# Side-chain replacements in a minibinder against a Deferribacterales head decoration protein

Target, a head decoration protein from Deferribacterales (possibly a single domain): MATVNGIIGHQTVTDKSVIDDRHPAVIRFKQFKADNGTIPAGEIVALDANGYVVSYDPASAATEATPVGVCIMDTDTSKDTIGNVVVHGTVIGKNLLTNGTASKPEETAALEANTLIWSF

Starting minibinder, 66 residues: QKLEIPNSRAFSESMTALEFQVHAQISLEYGKKNGVTRLTAAEFMRIYAENLDEIERRVRAIRAAN

Here is the predicted structure of the unmutated complex.
Amino acid sequence: MATVNGIIGHQTVTDKSVIDDRHPAVIRFKQFKADNGTIPAGEIVALDANGYVVSYDPASAATEATPVGVCIMDTDTSKDTIGNVVVHGTVIGKNLLTNGTASKPEETAALEANTLIWSF
Amino acid sequence: QKLEIPNSRAFSESMTALEFQVHAQISLEYGKKNGVTRLTAAEFMRIYAENLDEIERRVRAIRAAN
Repeated sequence: MATVNGIIGHQTVTDKSVIDDRHPAVIRFKQFKADNGTIPAGEIVALDANGYVVSYDPASAATEATPVGVCIMDTDTSKDTIGNVVVHGTVIGKNLLTNGTASKPEETAALEANTLIWSF
Repeated sequence: QKLEIPNSRAFSESMTALEFQVHAQISLEYGKKNGVTRLTAAEFMRIYAENLDEIERRVRAIRAAN
């Protein structure tokens, strides 16, 4: 293992698991919008107009209505703006969130239609 | 219960996504047992090194259940 000199912040583990791994998941570092609250593990995420990660908002008329992935760990954007996002693979469907609330079937369908992620 | 862990490219590049998730869960269990809510990078690495067999076992169990 490489040295730990690459620490770029922190994130918070809860007992919520996101990755199902029927198809191995790919995680990417992504820049989250600063001072935008805590994005919880399991949250379906999208990009704002500047390309920063925000919660998926199905009611938006803009880019926030197009899912790009799933947040894997609670990320407090007041402290840290780099977080880990699943961009490909399989996730645990019952643990998906939209704006902090259990995702509805149409929101899960939007994730699957716009990404290479499937929920089970 | 929650546990603050370091975010590092070295960690995410050195293990699969599921291994990382399992390592994080084992770290949370350590935190619960020991009254710890935040890990240093050295502690996070030590927990990984000490639990390689358990990480592998849990990963295999998750994959077998799916």

In the starting model, the binder's N-terminal strand paired with target residues Ile8 to Val13. Its first helix met target Phe29, its second lay along the target loop from Thr14 to Asp21, and its third reached target Ile7 and Asp21. All structures and outcomes here were computed, and none was measured. Each step was compared with the incumbent, the best design up to that point.

## Step 1: L28Y

L28Y, in the second helix, had a negative predicted effect. Tyrosine rested against target Val13, Thr14 and Asp15 just as leucine had, and binder Glu4 gained a salt bridge to target Lys79. The contacts did not explain the decline.

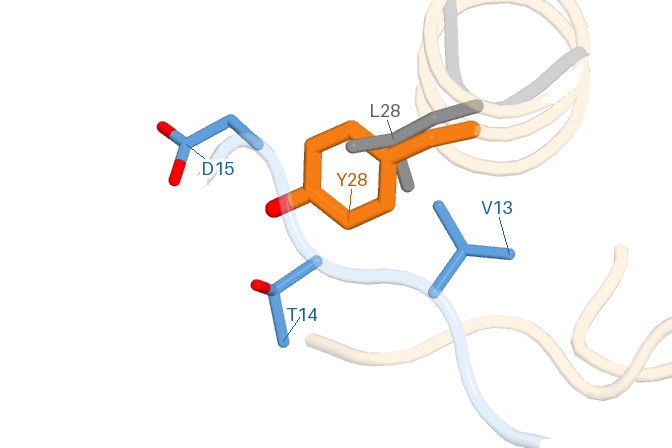
L28Y beside target Val13, Thr14 and Asp15, with the old side chain gray, the new one orange and target residues blue. In every panel, a dashed line is a polar contact in that particular model; some don't hold up in repeat predictions, and the text doesn't count them.

## Step 2: R63Y

The predicted effect of R63Y was strongly negative. Binder Arg63, in the third helix, had formed a salt bridge with target Asp21, and the variant could not be placed reliably. Neutral tyrosine presumably could not substitute for that charge pairing.

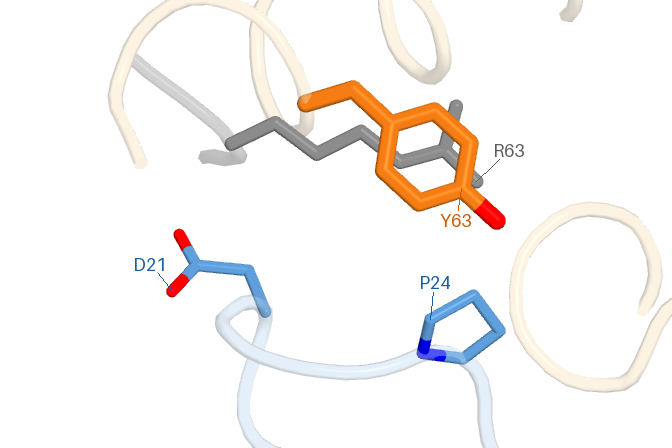
R63Y with target Asp21 and Pro24.

## Step 3: N7Y

N7Y, in the strand, produced a large negative predicted effect. Binder Asn7 had paired with the backbone of target Ile8 and Gly9 and hydrogen-bonded to target Asn84 and the Ile82 backbone. With tyrosine, the binding mode became uncertain, suggesting that a small amide suited this site better than a ring.

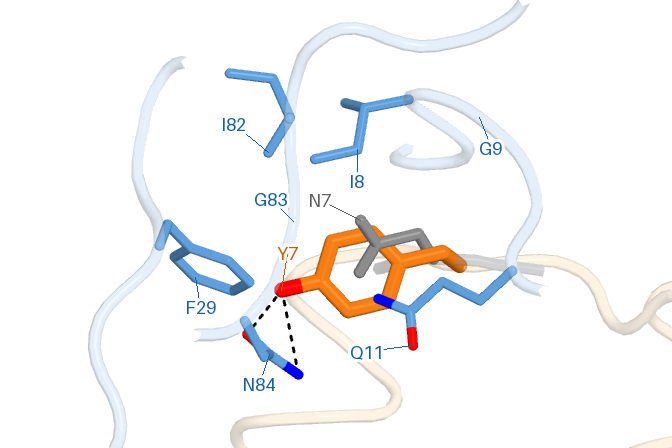
N7Y among target Ile8, Gly9, Phe29, Ile82 and Asn84.

## Step 4: I62H

I62H was essentially neutral in the prediction. Binder Ile62, in the third helix, had only grazed target Asp20, whereas histidine lay against it and hydrogen-bonded to its backbone. The added contact brought no evident benefit, and the starting design remained the incumbent.

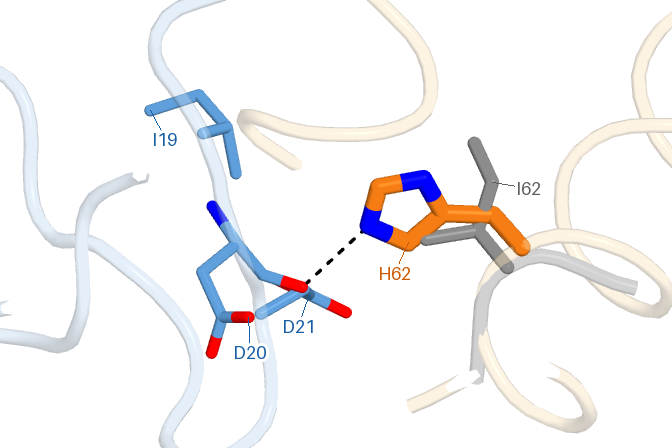
I62H near target Ile19, Asp20 and Asp21.

## Step 5: L18I

L18I had a positive predicted effect and was carried forward. At this second-helix position, leucine had contacted target Asp21, while isoleucine also reached target Ile19. Branching closer to the backbone may have brought nonpolar surface within reach of that hydrophobic neighbor.

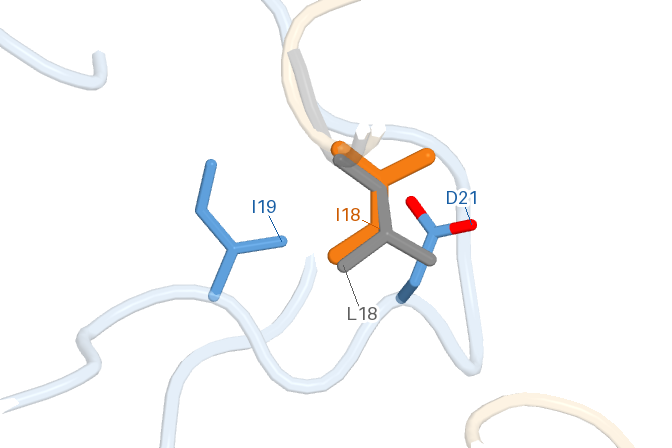
L18I with target Ile19 and Asp21.

## Step 6: A65S

A65S left the prediction about unchanged and was not kept. Neither alanine nor serine made sustained contact with the target from the end of the third helix. Binder Arg38 lost its contacts with target His10, without apparent cost.

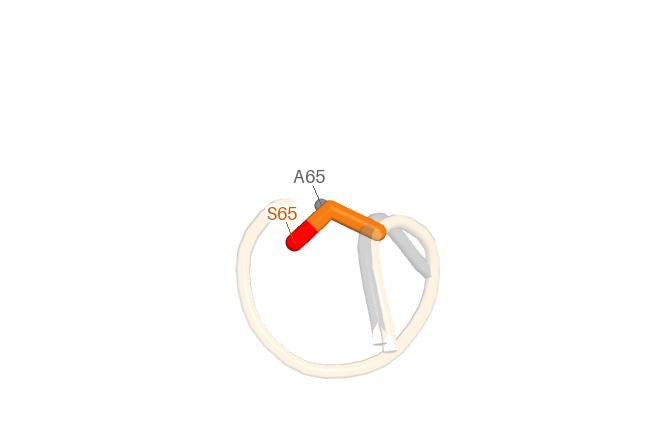
A65S, with no target residue near enough to be drawn.

## Step 7: I18K

For I18K, the predicted effect was strongly negative. Binder Ile18 had lain against target Ile19 and Asp21, and lysine yielded no dependable model of the complex. Despite the nearby acidic group, the position appeared to favor a compact hydrophobic side chain over a long, charged one.

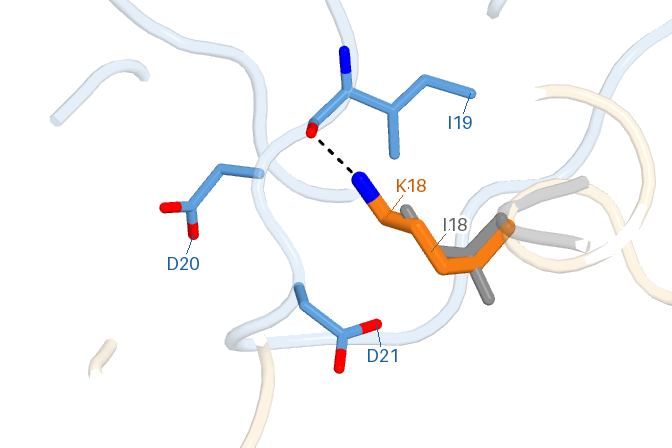
I18K beside target Ile19, Asp20 and Asp21.

## Step 8: N7Y

Repeated on the incumbent carrying L18I, N7Y again had a large negative predicted effect. Tyrosine preserved the backbone pairing with target Ile8 and Gly9 and still touched Phe29. However, it lost asparagine's hydrogen bonds to target Ile82 and Asn84, along with its contacts with His10 and Gln11. Strand pairing alone seemed insufficient here.

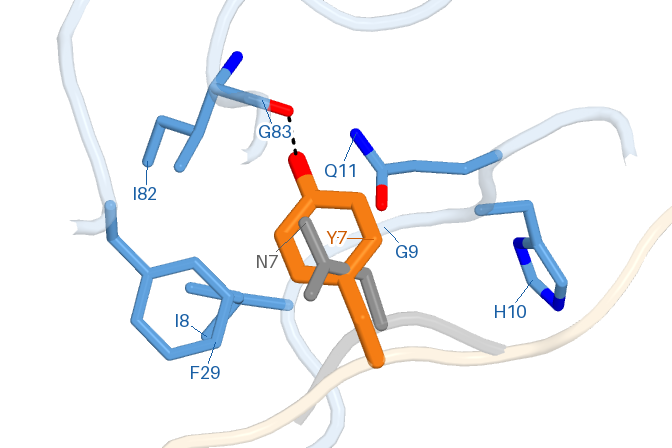
N7Y with target Ile8, Gly9, His10, Gln11, Phe29 and Ile82.

## Step 9: I18Y

I18Y was predicted to have a strongly negative effect. Where isoleucine had fitted against target Ile19 and Asp21, tyrosine left the binder's placement unresolved. Taken with leucine and lysine, this suggested a preference for a medium-sized aliphatic residue.

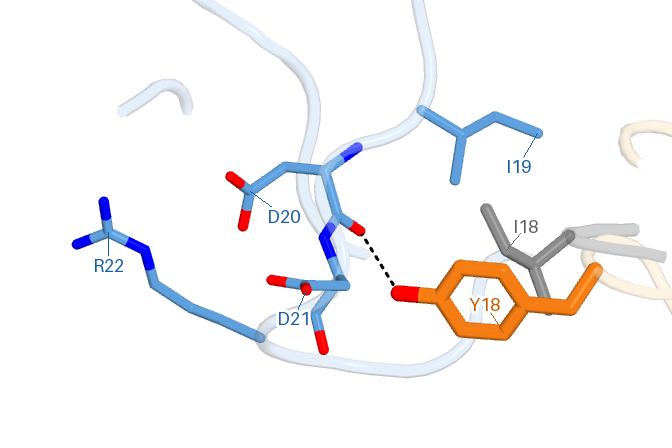
I18Y alongside target Ile19, Asp20, Asp21 and Arg22.

## Step 10: N7W

The predicted effect of N7W was negative. Tryptophan kept the strand pairing and touched target Phe29 and Asn84, but reproduced neither of asparagine's hydrogen bonds to target Ile82 and Asn84. Aromatic surface apparently compensated poorly for the amide, which can both donate and accept hydrogen bonds.

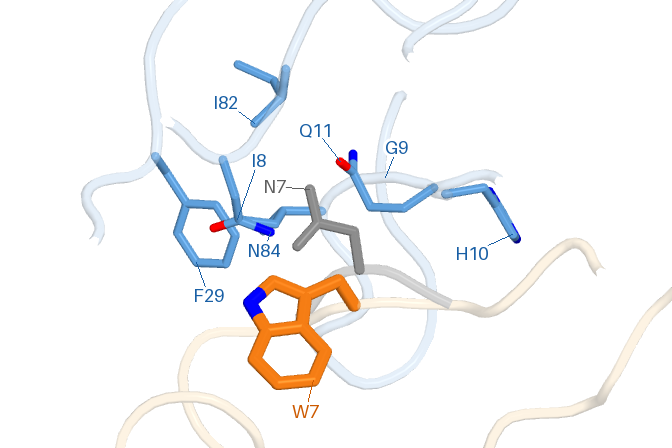
N7W among target Ile8, Gly9, Phe29, Ile82 and Asn84.

## Step 11: A41L

A41L gave a positive predicted effect and joined L18I in the incumbent. In the third helix, alanine had touched target Val4 and Ile7, whereas leucine touched only Ile7, perhaps covering it more fully. Binder Asn7 exchanged its hydrogen bond to target Asn84 for one to Gln11, binder Ile5 reached target Met73, and binder Arg38 lost target His10. These mixed changes left the cause uncertain.

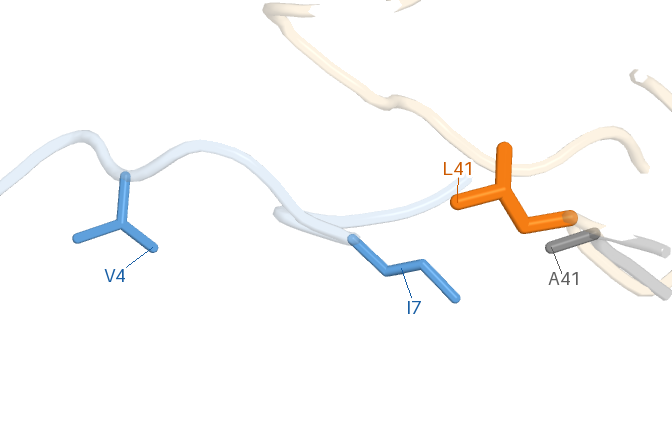
A41L with target Val4 and Ile7.

## Step 12: S12M

S12M had a large positive predicted effect and was retained. Serine, in the first helix, had contacted target Phe29, and methionine extended to target Asn84 as well. Binder Asn7 switched its hydrogen bond back to Asn84, and binder Phe20 gained contact with target Ile72. The longer, flexible, nonpolar side chain plausibly filled space beside the Phe29 ring that serine had left open.

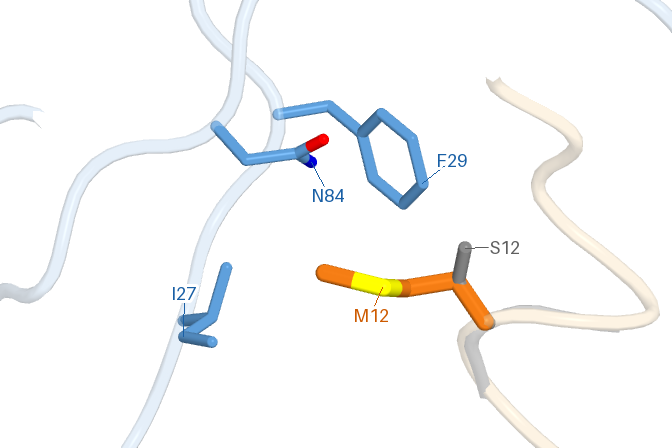
S12M beside target Ile27, Phe29 and Asn84.

## Step 13: N7Y

With A41L and S12M now present, N7Y had a negative predicted effect. Backbone pairing persisted, but asparagine's hydrogen bond to target Asn84 disappeared, as did the contact between Asn84 and binder Met12. New contacts, including one between tyrosine and target His10, apparently did not offset the disturbance.

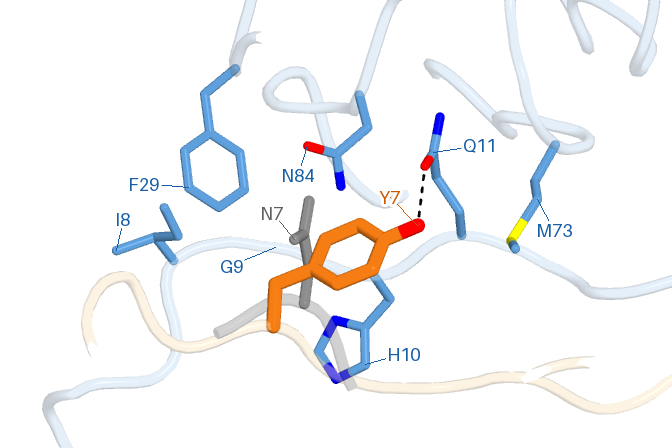
N7Y with target Ile8 to Gln11, Phe29, Met73 and Asn84.

## Step 14: I5R

A strongly negative predicted effect followed I5R. Binder Ile5, in the strand, had paired with the backbone of target Gln11 and nestled against Gln11 and Val13. The variant could not be positioned with confidence, possibly because arginine put a long, charged group into a close, partly nonpolar contact.

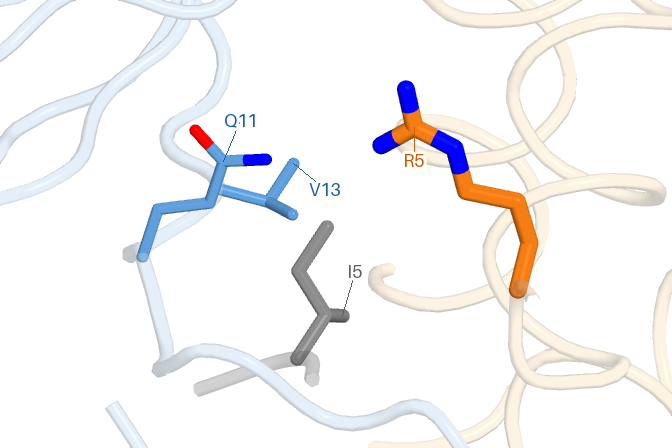
I5R superimposed on the earlier design's pose, with target Gln11 and Val13.

## Step 15: R38W

The loop replacement R38W had a large negative predicted effect. Binder Arg38 had hydrogen-bonded to target His10, and tryptophan gave no reliable complex. That bond had been lost without evident penalty in steps 6 and 11, so the ring's bulk or the missing charge may have mattered more.

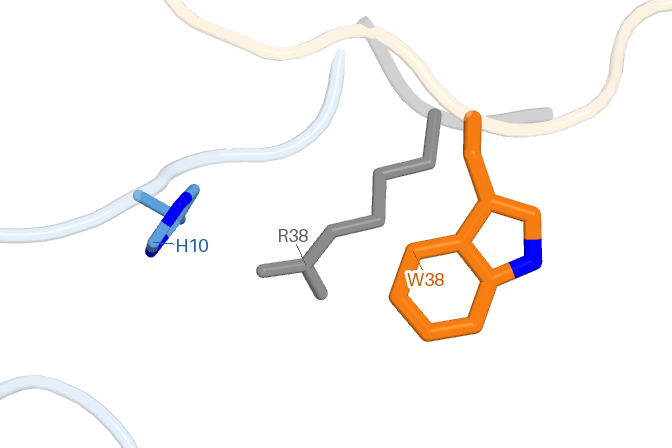
R38W overlaid on the earlier design's pose, with target His10.

## Step 16: I5W

The predicted effect of I5W was strongly negative. Isoleucine's fit against target Gln11 and Val13 gave way to an uncertain arrangement of the chains. Because both tryptophan and arginine fared poorly, size and shape probably mattered here, as may isoleucine's preference for strands.

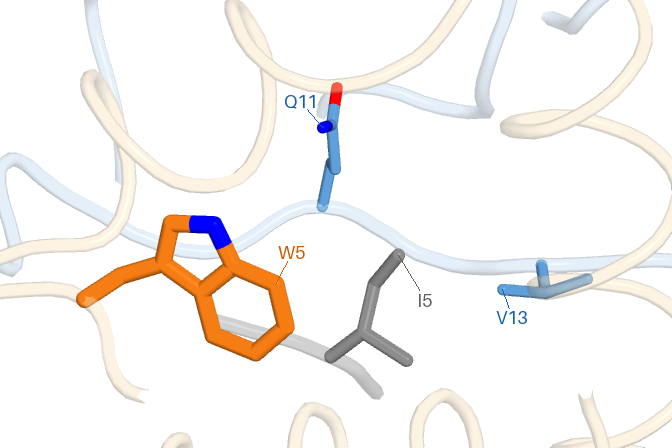
I5W laid onto the earlier design's pose, with target Gln11 and Val13.

## Step 17: E4K

E4K, a charge reversal in the strand, produced a large negative predicted effect. Binder Glu4 had rested against target His10, and the variant had no well-defined placement. Repulsion from target Lys79 was a possible cause, although a salt bridge between Glu4 and Lys79 had appeared only in step 1.

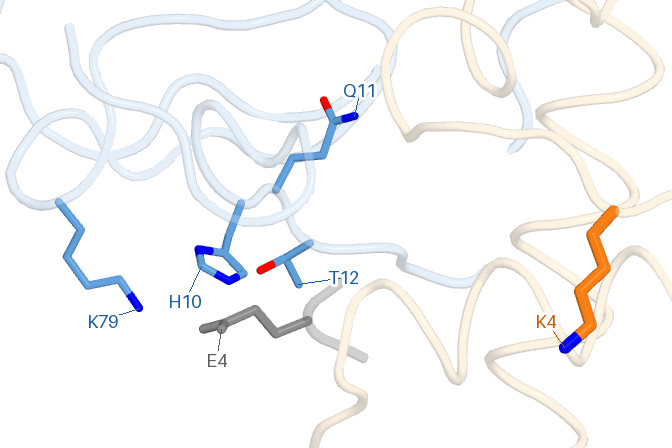
E4K superimposed on the earlier design's pose, with target His10, Gln11, Thr12 and Lys79.

## The resulting design

The best design carried L18I, A41L and S12M. Its interface was modelled with confidence, and the combined predicted effect relative to the start was strongly positive.

Final sequence: QKLEIPNSRAFMESMTAIEFQVHAQISLEYGKKNGVTRLTLAEFMRIYAENLDEIERRVRAIRAAN

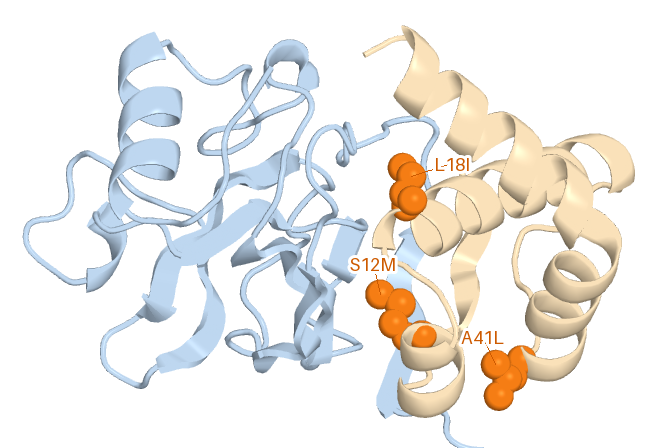
The whole final complex, with the target pale blue, the binder pale orange and the side chains from S12M, L18I and A41L as orange spheres.

The predictions favored a binder strand paired with target Ile8 to Val13, carrying acidic Glu4, branched hydrophobic Ile5 and a small amide, Asn7, near target Asn84. They also favored nonpolar side chains of moderate size on the helices: Met12 against target Phe29 and Asn84, Ile18 against target Ile19 and Asp21, and Leu41 against target Asn5 and Ile7. Arginine was preferred at binder positions 38 and 63, facing target His10 and Asp21 respectively. Binder Phe20 covered target Ile72 and Met73, and binder Gln21 and Gln25 hydrogen-bonded to the target loop's backbone, but these positions were never varied.

The predictions argued against the large aromatic residues tried at binder positions 5, 7, 18, 28, 38 and 63, and against positive charge at 4, 5 and 18. They were indifferent to the replacements at 62 and 65.